Biochemist: The target is an HTH araC/xylS-type domain-containing protein from Bifidobacterium.

Target sequence: MTHMTTAYGNEAALGKEAGDDIAIGADIDFGKRERDDHAASYMSPGDELVRHALAYIDRNICTPIDVASVARAVNVNRSYLSRTFHACVGMTAKAYIDARRIERATTMLTESNMSIARVARRCGYASADVFTRRFRAAHNTTPAQWRRGQRP

Starting minibinder: MSEREREAVRKARELIERIEEKAKRRGPGAPPPMPELKEEIIEAFEGLSDEELDAVEKEVARQGKRIPKYDKLVFKFALREIRERLRRRRR

The predicted pose of the binder on its target:
């Protein structure tokens, strides 16, 4: 049994021009049975915006980006980005940028003998003082002390 | 559900458990690096069929409240990338 009449469920759609019925029928393909699956696989518009924002941040983490520059890069106003990023990620864009910079800094401190000032610049901080303050807030120790505590 | 699908679902549960444990040790404001987590997920599930990936996605949806939103989002990105790679191979 084709169930075409019952599957459409409306006589008006079947009585319409072939173009309209074809468009409706094409969208009923059961190959897309996952259309209503709002689980982890479904990418909402907010998820897509945040995907682009995260990619921009990661690509530019070593430059002087801020939330305003991220909003411009993904072509939305700052208020919308701020709400959507927090809702989807669970943290603010500012906090994410800081966390990513500090993480990169720990890698540089571990894998090189680069000066603290150079590490700060390579991670996108305006000065060694700003960097040290942020690093201390994250790790409860200075970058220099943290490096001395590392043993391979 | 096939044996391969059951194995994929079990692997997803184990990975979610590991993510949950790491998140507890990490604290609420310190996300893991996205590239490392994303690559771990890709390595775990690349090579799966669409049906096996569907089963993994369903399991991640069921278990997702156990892990932070960031980690769940990275899971979504990784699974989407695996499907994109699969589509390219079929062309």
């Amino acid at each position: 049994m084709t169930h075409m009449t019952t599957a459409y469920g409306n006589e008006a759609a079947l009585g319409k021009e072939a173009g309209d019925d074809i468009a409706i029928g094409a969208d009923i393909d059961f190959g897309k049975r996952e259309r209503d699956d709002h689980a982890a696989s479904y990418m909402s518009p907010g998820d897509e915006l945040v995907r682009h924002a995260l990619a921009y941040i990661d690509r530019n983490i070593c430059t002087p980006i801020d939330v305003a520059s991220v909003a411009r890069a993904v072509n939305v106003n700052r208020s919308y980005l701020s709400r959507t990023f927090h809702a989807c990620v669970g943290m603010t864009a500012k906090a994410y940028i800081d966390a990513r910079r500090i993480e990169r800094a720990t890698t540089m401190l571990t894998e090189s003998n680069m000066s603290i000032a150079r590490v700060a610049r390579r991670c996108g901080y305006a000065s060694a003082d700003v960097f040290t303050r942020r690093f201390r807030a994250a790790h409860n120790t200075t970058p220099a002390q943290w490096r001395r505590g590392q043993r391979p | 559900m096939s044996e391969r699908e059951r194995e994929a679902v079990r692997k997803a549960r184990e990975l979610i458990e590991r993510i949950e444990e790491k998140a507890k040790r990490r604290g609420p404001g310190a996300p893991p690096p996205m590239p490392e987590l994303k690559e771990e997920i890709i390595e775990a599930f690349e090579g799966l069929s669409d049906e096996e990936l569907d089963a993994v996605e369903k399991e991640v949806a069921r278990q997702g409240k156990r892990i932070p939103k960031y980690d769940k989002l990275v899971f979504k990105f990784a699974l989407r990338e695996i499907r994109e790679r699969l589509r390219r191979r079929r062309r």

Structural biologist: Every outcome here is a prediction drawn from computed models of the two proteins together, not a measurement.

Biochemist: What happens with methionine in place of the binder's Leu73?

Structural biologist: Leu73, in helix 4, rests against the target's Asp47 and Cys88. The change is computed to be strongly unfavorable, and no reliable binding arrangement emerges. Methionine is also hydrophobic, so leucine's compact, branched shape may be what matters. The starting design stays.

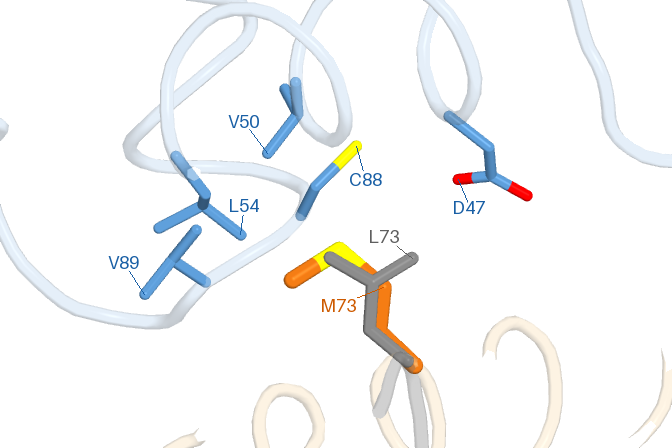
Methionine in place of Leu73 near the target's Asp47, Cys88 and Val89, with the old side chain gray, the new one orange and target residues blue. In every panel, a dashed line is a polar contact in that particular model; the text goes by what most predictions agree on, which may be fewer bonds.

Biochemist: And isoleucine in place of Phe77?

Structural biologist: This helix 4 ring lies against the target's Met43, Arg51 and Leu54. The change is computed to be favorable. Isoleucine keeps Met43 and Arg51 but gives up Leu54, and the binder shifts. A smaller hydrophobic side chain may let the helix settle more comfortably. This becomes the best design so far.

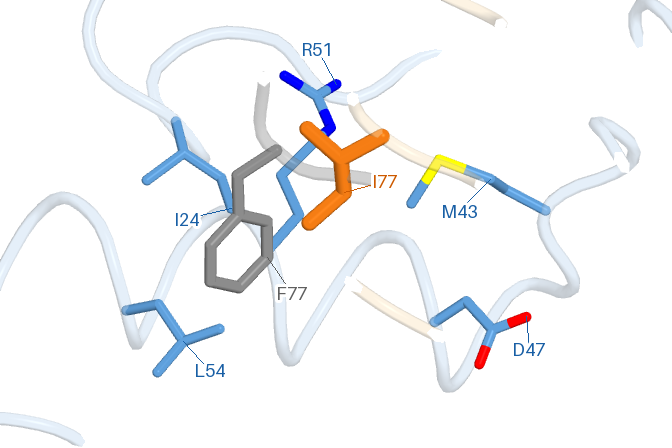
Isoleucine in place of Phe77, with the target's Met43, Arg51 and Leu54.

Biochemist: What about alanine in place of Leu79 and methionine in place of Arg88?

Structural biologist: Both sit in helix 4 without lasting target contact. The variant is computed to be neutral. The binder shifts, Ala79 grazes the target's Ser41, and Met88 stays clear, so these positions seem peripheral. Neither change is kept.

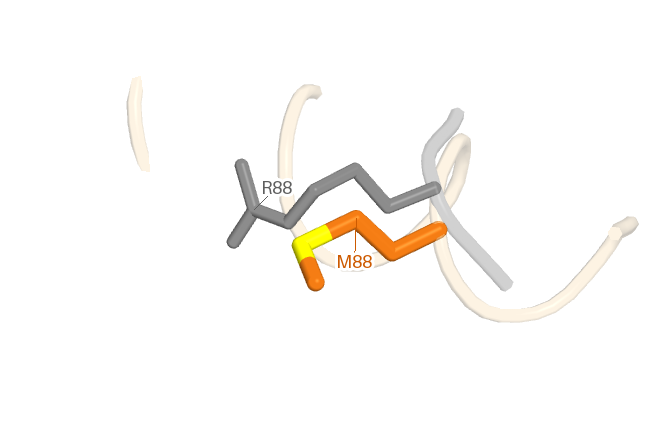
Methionine in place of Arg88, with the old binder overlaid on the new pose and no target residue close enough to draw.

Biochemist: How about isoleucine in place of Ala30 and glutamate in place of Arg90?

Structural biologist: Ala30, in a loop, touches the target's Ala99, while Arg90 in helix 4 has no steady partner. Together the changes are computed to be favorable. Ile30 reaches the target's Glu103 as well as Ala99, and as the binder shifts, its Tyr70 gains a hydrogen bond to the target's Tyr96. Glu90 stays off the interface. Added nonpolar surface at position 30 is a plausible reason, though this pair cannot separate the effects. Both carry forward.

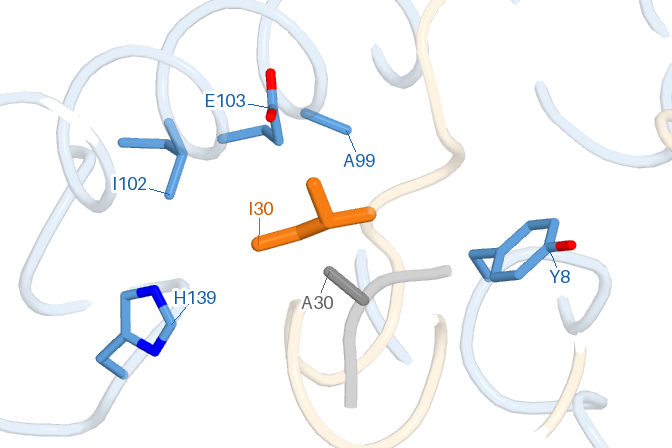
Isoleucine in place of Ala30, with the target's Ala99, Ile102 and Glu103.

Biochemist: Suppose glutamate goes in place of Pro33, and leucine in place of Tyr70?

Structural biologist: Pro33, in the loop, leans on the target's Arg100. Tyr70, in helix 4, contacts the target's Tyr8, Leu54, Val89 and Tyr96, hydrogen bonding to Tyr96 and, backbone to backbone, to Val89. This variant is computed to be unfavorable. Glu33 lands near the target's like-charged Glu103. Leu70 keeps the backbone bond but loses Tyr8 and the bond to Tyr96. Repulsion, loss of the ring or both could be responsible, and neither change is kept.

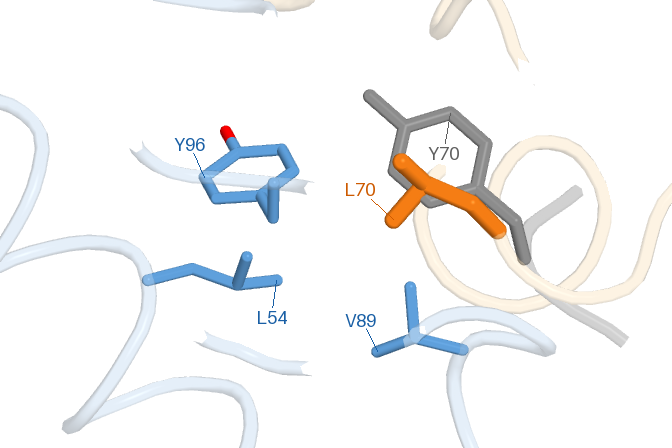
Leucine in place of Tyr70 near the target's Leu54, Val89 and Tyr96, with the old binder overlaid on the new pose.

Biochemist: What of tyrosine in place of Pro31 and leucine in place of Glu57?

Structural biologist: Pro31 nestles against the target's Tyr8, Met91 and Tyr96, and Glu57 in helix 3 touches its Ala39. The pair is computed to be strongly unfavorable and is dropped. In the shifted complex Tyr31 retains only Met91, and Leu57 has no steady contact. The loop may need proline's shape, though two changes blur the cause.

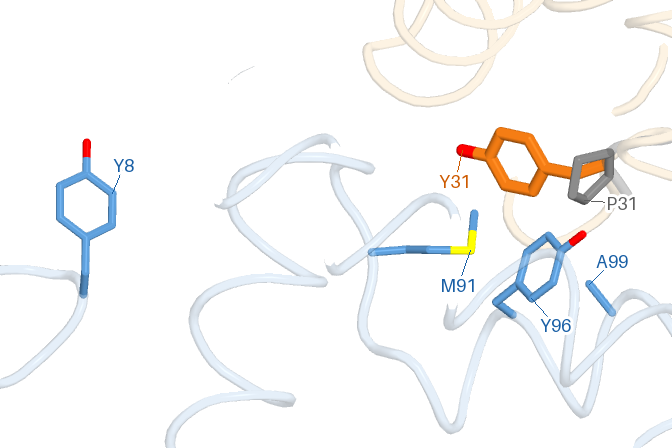
Tyrosine in place of Pro31, with the target's Tyr8, Met91 and Tyr96.

Biochemist: And glutamate in place of Pro31, alone?

Structural biologist: From that same seat among the target's Tyr8, Met91 and Tyr96, the change is computed to be strongly unfavorable. No dependable complex emerges. Like tyrosine, glutamate lacks the small, rigid, nonpolar ring that seems to suit this patch, and it adds a charge. Pro31 stays.

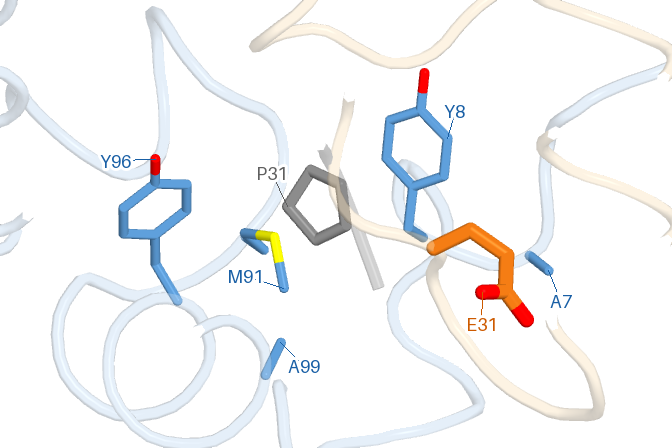
Glutamate in place of Pro31 near the target's Tyr8, Met91 and Tyr96, with the variant overlaid on the earlier pose.

Biochemist: What about leucine in place of Ala23, with tyrosines in place of Lys69 and Leu73?

Structural biologist: Ala23 in helix 1 just brushes the target's Tyr8. In helix 4, Lys69 lies against the target's Val89 and Gly90, and Leu73 against its Asp47 and Val50. The trio is computed to be strongly unfavorable, with no trustworthy placement of the binder. Crowding is possible, and replacing Leu73 alone was already costly, but the blame cannot be assigned. None is kept.

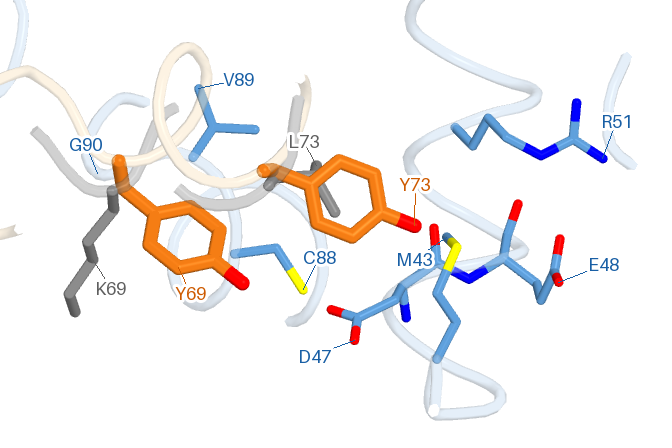
Tyrosines in place of Lys69 and Leu73 near the target's Asp47, Cys88, Val89 and Gly90, with the variant overlaid on the earlier pose.

Biochemist: How does valine fare in place of Ile30?

Structural biologist: Ile30 rests on the target's Ala99 and Glu103. Shortening it is computed to be unfavorable. Valine only skims the target's Ala99 and Arg100, the binder shifts, and its Tyr70 loses the hydrogen bond to Tyr96. The position seems to need more reach, so isoleucine stays.

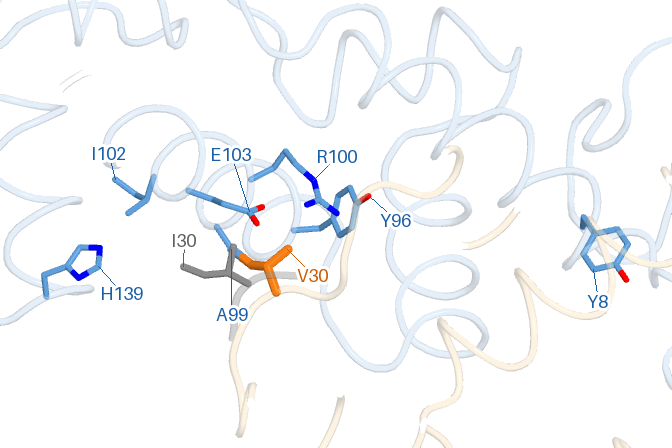
Valine in place of Ile30, with the target's Ala99, Arg100 and Glu103.

Biochemist: And tryptophan in place of Ile30, with valine in place of Glu57?

Structural biologist: The old residues touch the target's Ala99 and Glu103, and its Ala39, respectively. This variant is computed to make little difference. Trp30 spreads over the target's Ala99, Ile102 and Ala138, while Val57 meets its Tyr42. There appears to be room for a large hydrophobic group at position 30, but the best design so far stands.

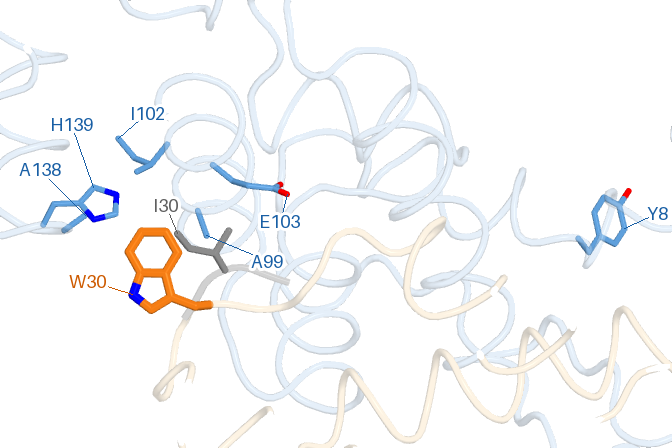
Tryptophan in place of Ile30, with the target's Ala99, Ile102 and Ala138.

Biochemist: What about proline in place of Ile30 and glycine in place of Pro31?

Structural biologist: Between them, these loop residues cover the target's Ala99, Glu103, Tyr8, Met91 and Tyr96. Replacing both is computed to be strongly unfavorable, and the binder's position becomes uncertain. The pair removes nonpolar surface and probably reshapes the loop. It is set aside.

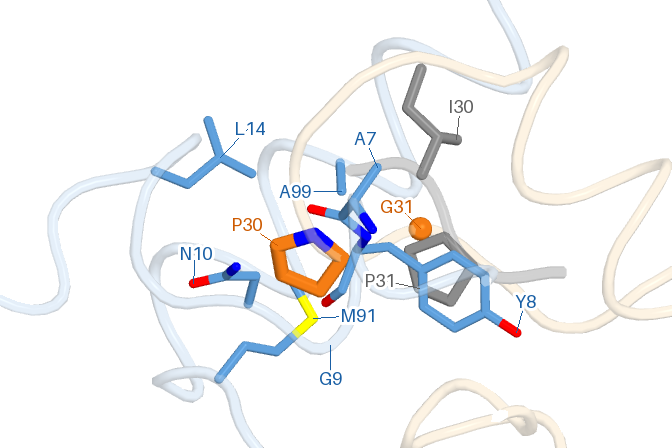
Proline in place of Ile30 and glycine in place of Pro31 near the target's Tyr8, Met91 and Ala99, with the variant overlaid on the earlier pose.

Biochemist: Take phenylalanine in place of Met34, leucine in place of Pro35 and histidine in place of Arg80. What then?

Structural biologist: In helix 2, Met34 touches the target's Leu54 and Ala55 and bonds through its backbone to Asp58, which Pro35 also touches. Arg80, in helix 4, contacts the target's Met43 and forms a salt bridge with Glu48, but sits near the like-charged Arg51.

The combination is computed to be favorable. Phe34 adds contact with Arg51 and a backbone hydrogen bond to the target's Tyr96, although the binder's Tyr70 loses its own. Leu35 adds Ala55 and a backbone bond to Asp58, plausibly using the amide hydrogen that proline lacks. His80 keeps Met43, shedding both the salt bridge and the repulsion. Any of these could contribute, and all three carry forward.

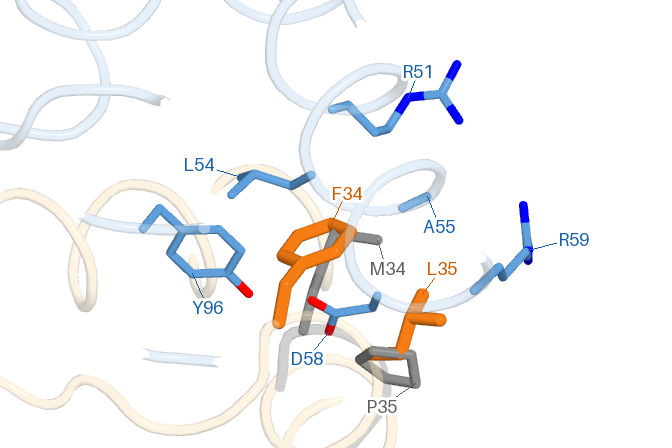
Phenylalanine in place of Met34 and leucine in place of Pro35, with the target's Arg51, Leu54, Ala55, Asp58 and Tyr96.

Biochemist: And serine in place of Lys65?

Structural biologist: This loop lysine has no regular partner on the target. The change is computed to be neutral. Serine finds none either, which probably explains the indifference, and lysine stays.

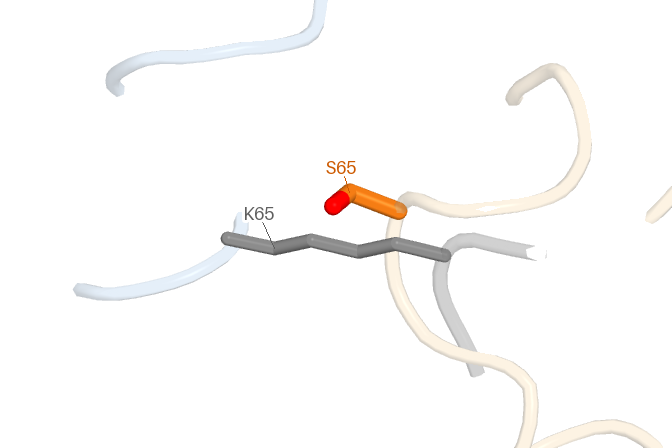
Serine in place of Lys65, with no target residue close enough to draw.

Biochemist: What about alanine in place of Glu20, leucine in place of Ile30 and phenylalanine in place of Tyr70?

Structural biologist: Glu20 in helix 1 makes no lasting contact. Ile30 now touches the target's Glu103, and Tyr70 its Tyr8, Leu54, Val89 and Tyr96. The variant is computed to be about equally favorable. Ala20 stays clear, and Leu30 reaches the target's Ala99, Ile102 and Ala138. Phe70 loses Tyr8 but keeps the rest, including the backbone bond to Val89. The hydroxyl may be dispensable, unless the other changes compensate. Nothing carries forward.

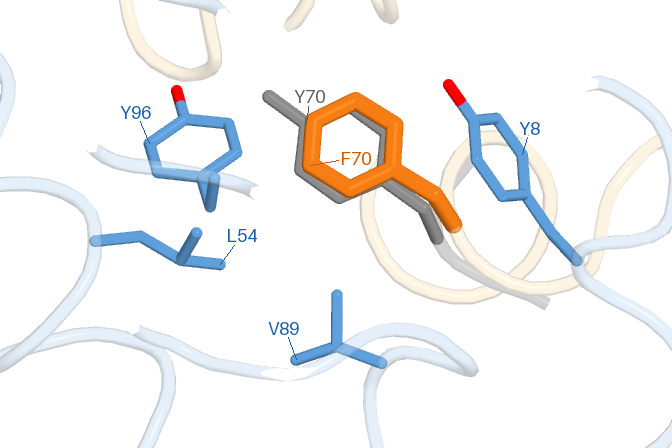
Phenylalanine in place of Tyr70, with the target's Tyr8, Leu54, Val89 and Tyr96.

Biochemist: And glutamine in place of Glu20, with arginine in place of Lys65?

Structural biologist: Neither old residue steadily engages the target. The computed effect is negligible. The replacements also stay off the interface, suggesting tolerant positions, and the best design so far stands.

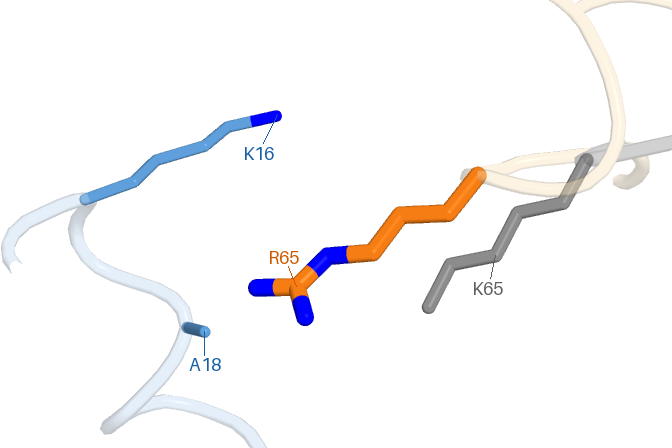
Arginine in place of Lys65, with the target's Lys16 and Ala18.

Biochemist: How about asparagine in place of Ile30 and proline in place of Phe34?

Structural biologist: Ile30 touches the target's Glu103. Phe34 lies against its Arg51, Leu54 and Ala55, with backbone bonds to Asp58 and Tyr96. These changes are computed to be strongly unfavorable and are dropped. Asn30 makes no steady contact, Pro34 merely grazes the target's Arg100 and Glu103, and the binder's Leu35 loses Ala55 and its bond to Asp58. Polarity at position 30 and proline's missing amide hydrogen could both hurt.

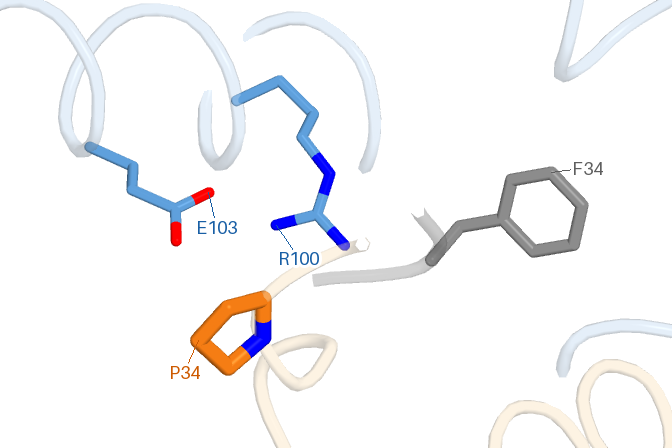
Proline in place of Phe34 near the target's Arg100 and Glu103, with the old binder overlaid on the new pose.

Biochemist: What about leucine in place of Phe34, with glutamates in place of Asp71 and Lys76?

Structural biologist: Phe34 has the contacts just described. In helix 4, Asp71 hydrogen bonds to the target's Tyr8, while Lys76 forms a salt bridge with its Asp47 and bonds to its Tyr42 backbone. The variant is computed to be strongly unfavorable. Leu34 keeps only Leu54, Glu71 loses Tyr8, and Glu76 puts negative charge beside Asp47. The binder shifts, and Leu35 again loses its bond to Asp58. Each loss may contribute, and no change is kept.

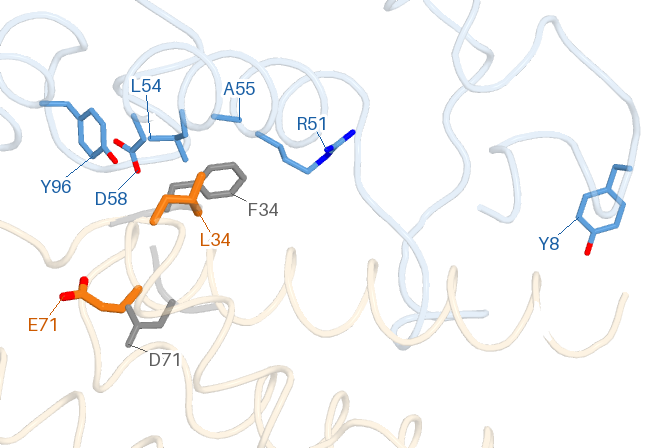
Leucine in place of Phe34 and glutamate in place of Asp71, with the target's Tyr8, Leu54, Asp58 and Tyr96.

Biochemist: Which design comes out best overall?

Structural biologist: The one carrying Ile30, Phe34, Leu35, Ile77, His80 and Glu90. Its binding is computed to be far more favorable than the starting design's, with a confidently modeled interface.

Its sequence is: MSEREREAVRKARELIERIEEKAKRRGPGIPPPFLELKEEIIEAFEGLSDEELDAVEKEVARQGKRIPKYDKLVFKIALHEIRERLRRRER

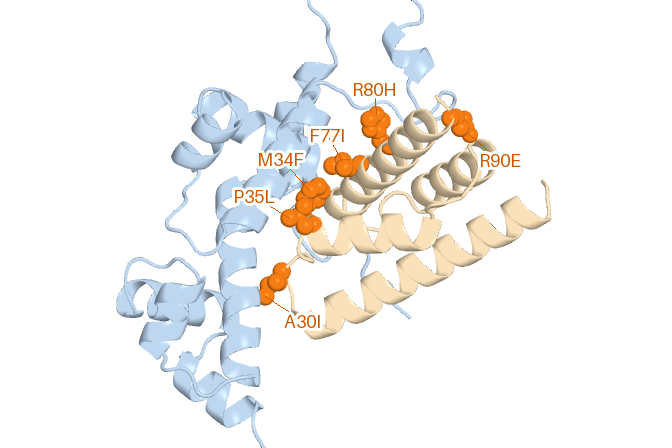
The whole final complex, with the target pale blue, the binder pale orange and side chains that differ from the start as orange spheres.

Biochemist: So what does this target want from a binder?

Structural biologist: In the binder's loop, the predictions favor proline at 31 against the target's Tyr8, Met91 and Tyr96, and a hydrophobic side chain larger than valine at 30. In helix 2, they favor Phe34 and Leu35 together, covering the target's Leu54 and Ala55 with backbone amides free to bond to Asp58.

Along helix 4, they favor an aromatic ring at 70, leucine at 73 beside the target's Cys88 and Val89, and isoleucine over phenylalanine at 77. Asp71 facing the target's Tyr8, Lys76 facing its Asp47 and His80 against its Met43 also fit, though none was varied alone.

The predictions argue against replacing Pro31 or Leu73. From combined changes, they also caution against proline at 34, a small polar residue at 30, and acidic side chains beside the target's Asp47 or Glu103. Binder positions 20, 65, 79 and 88 appear to matter little.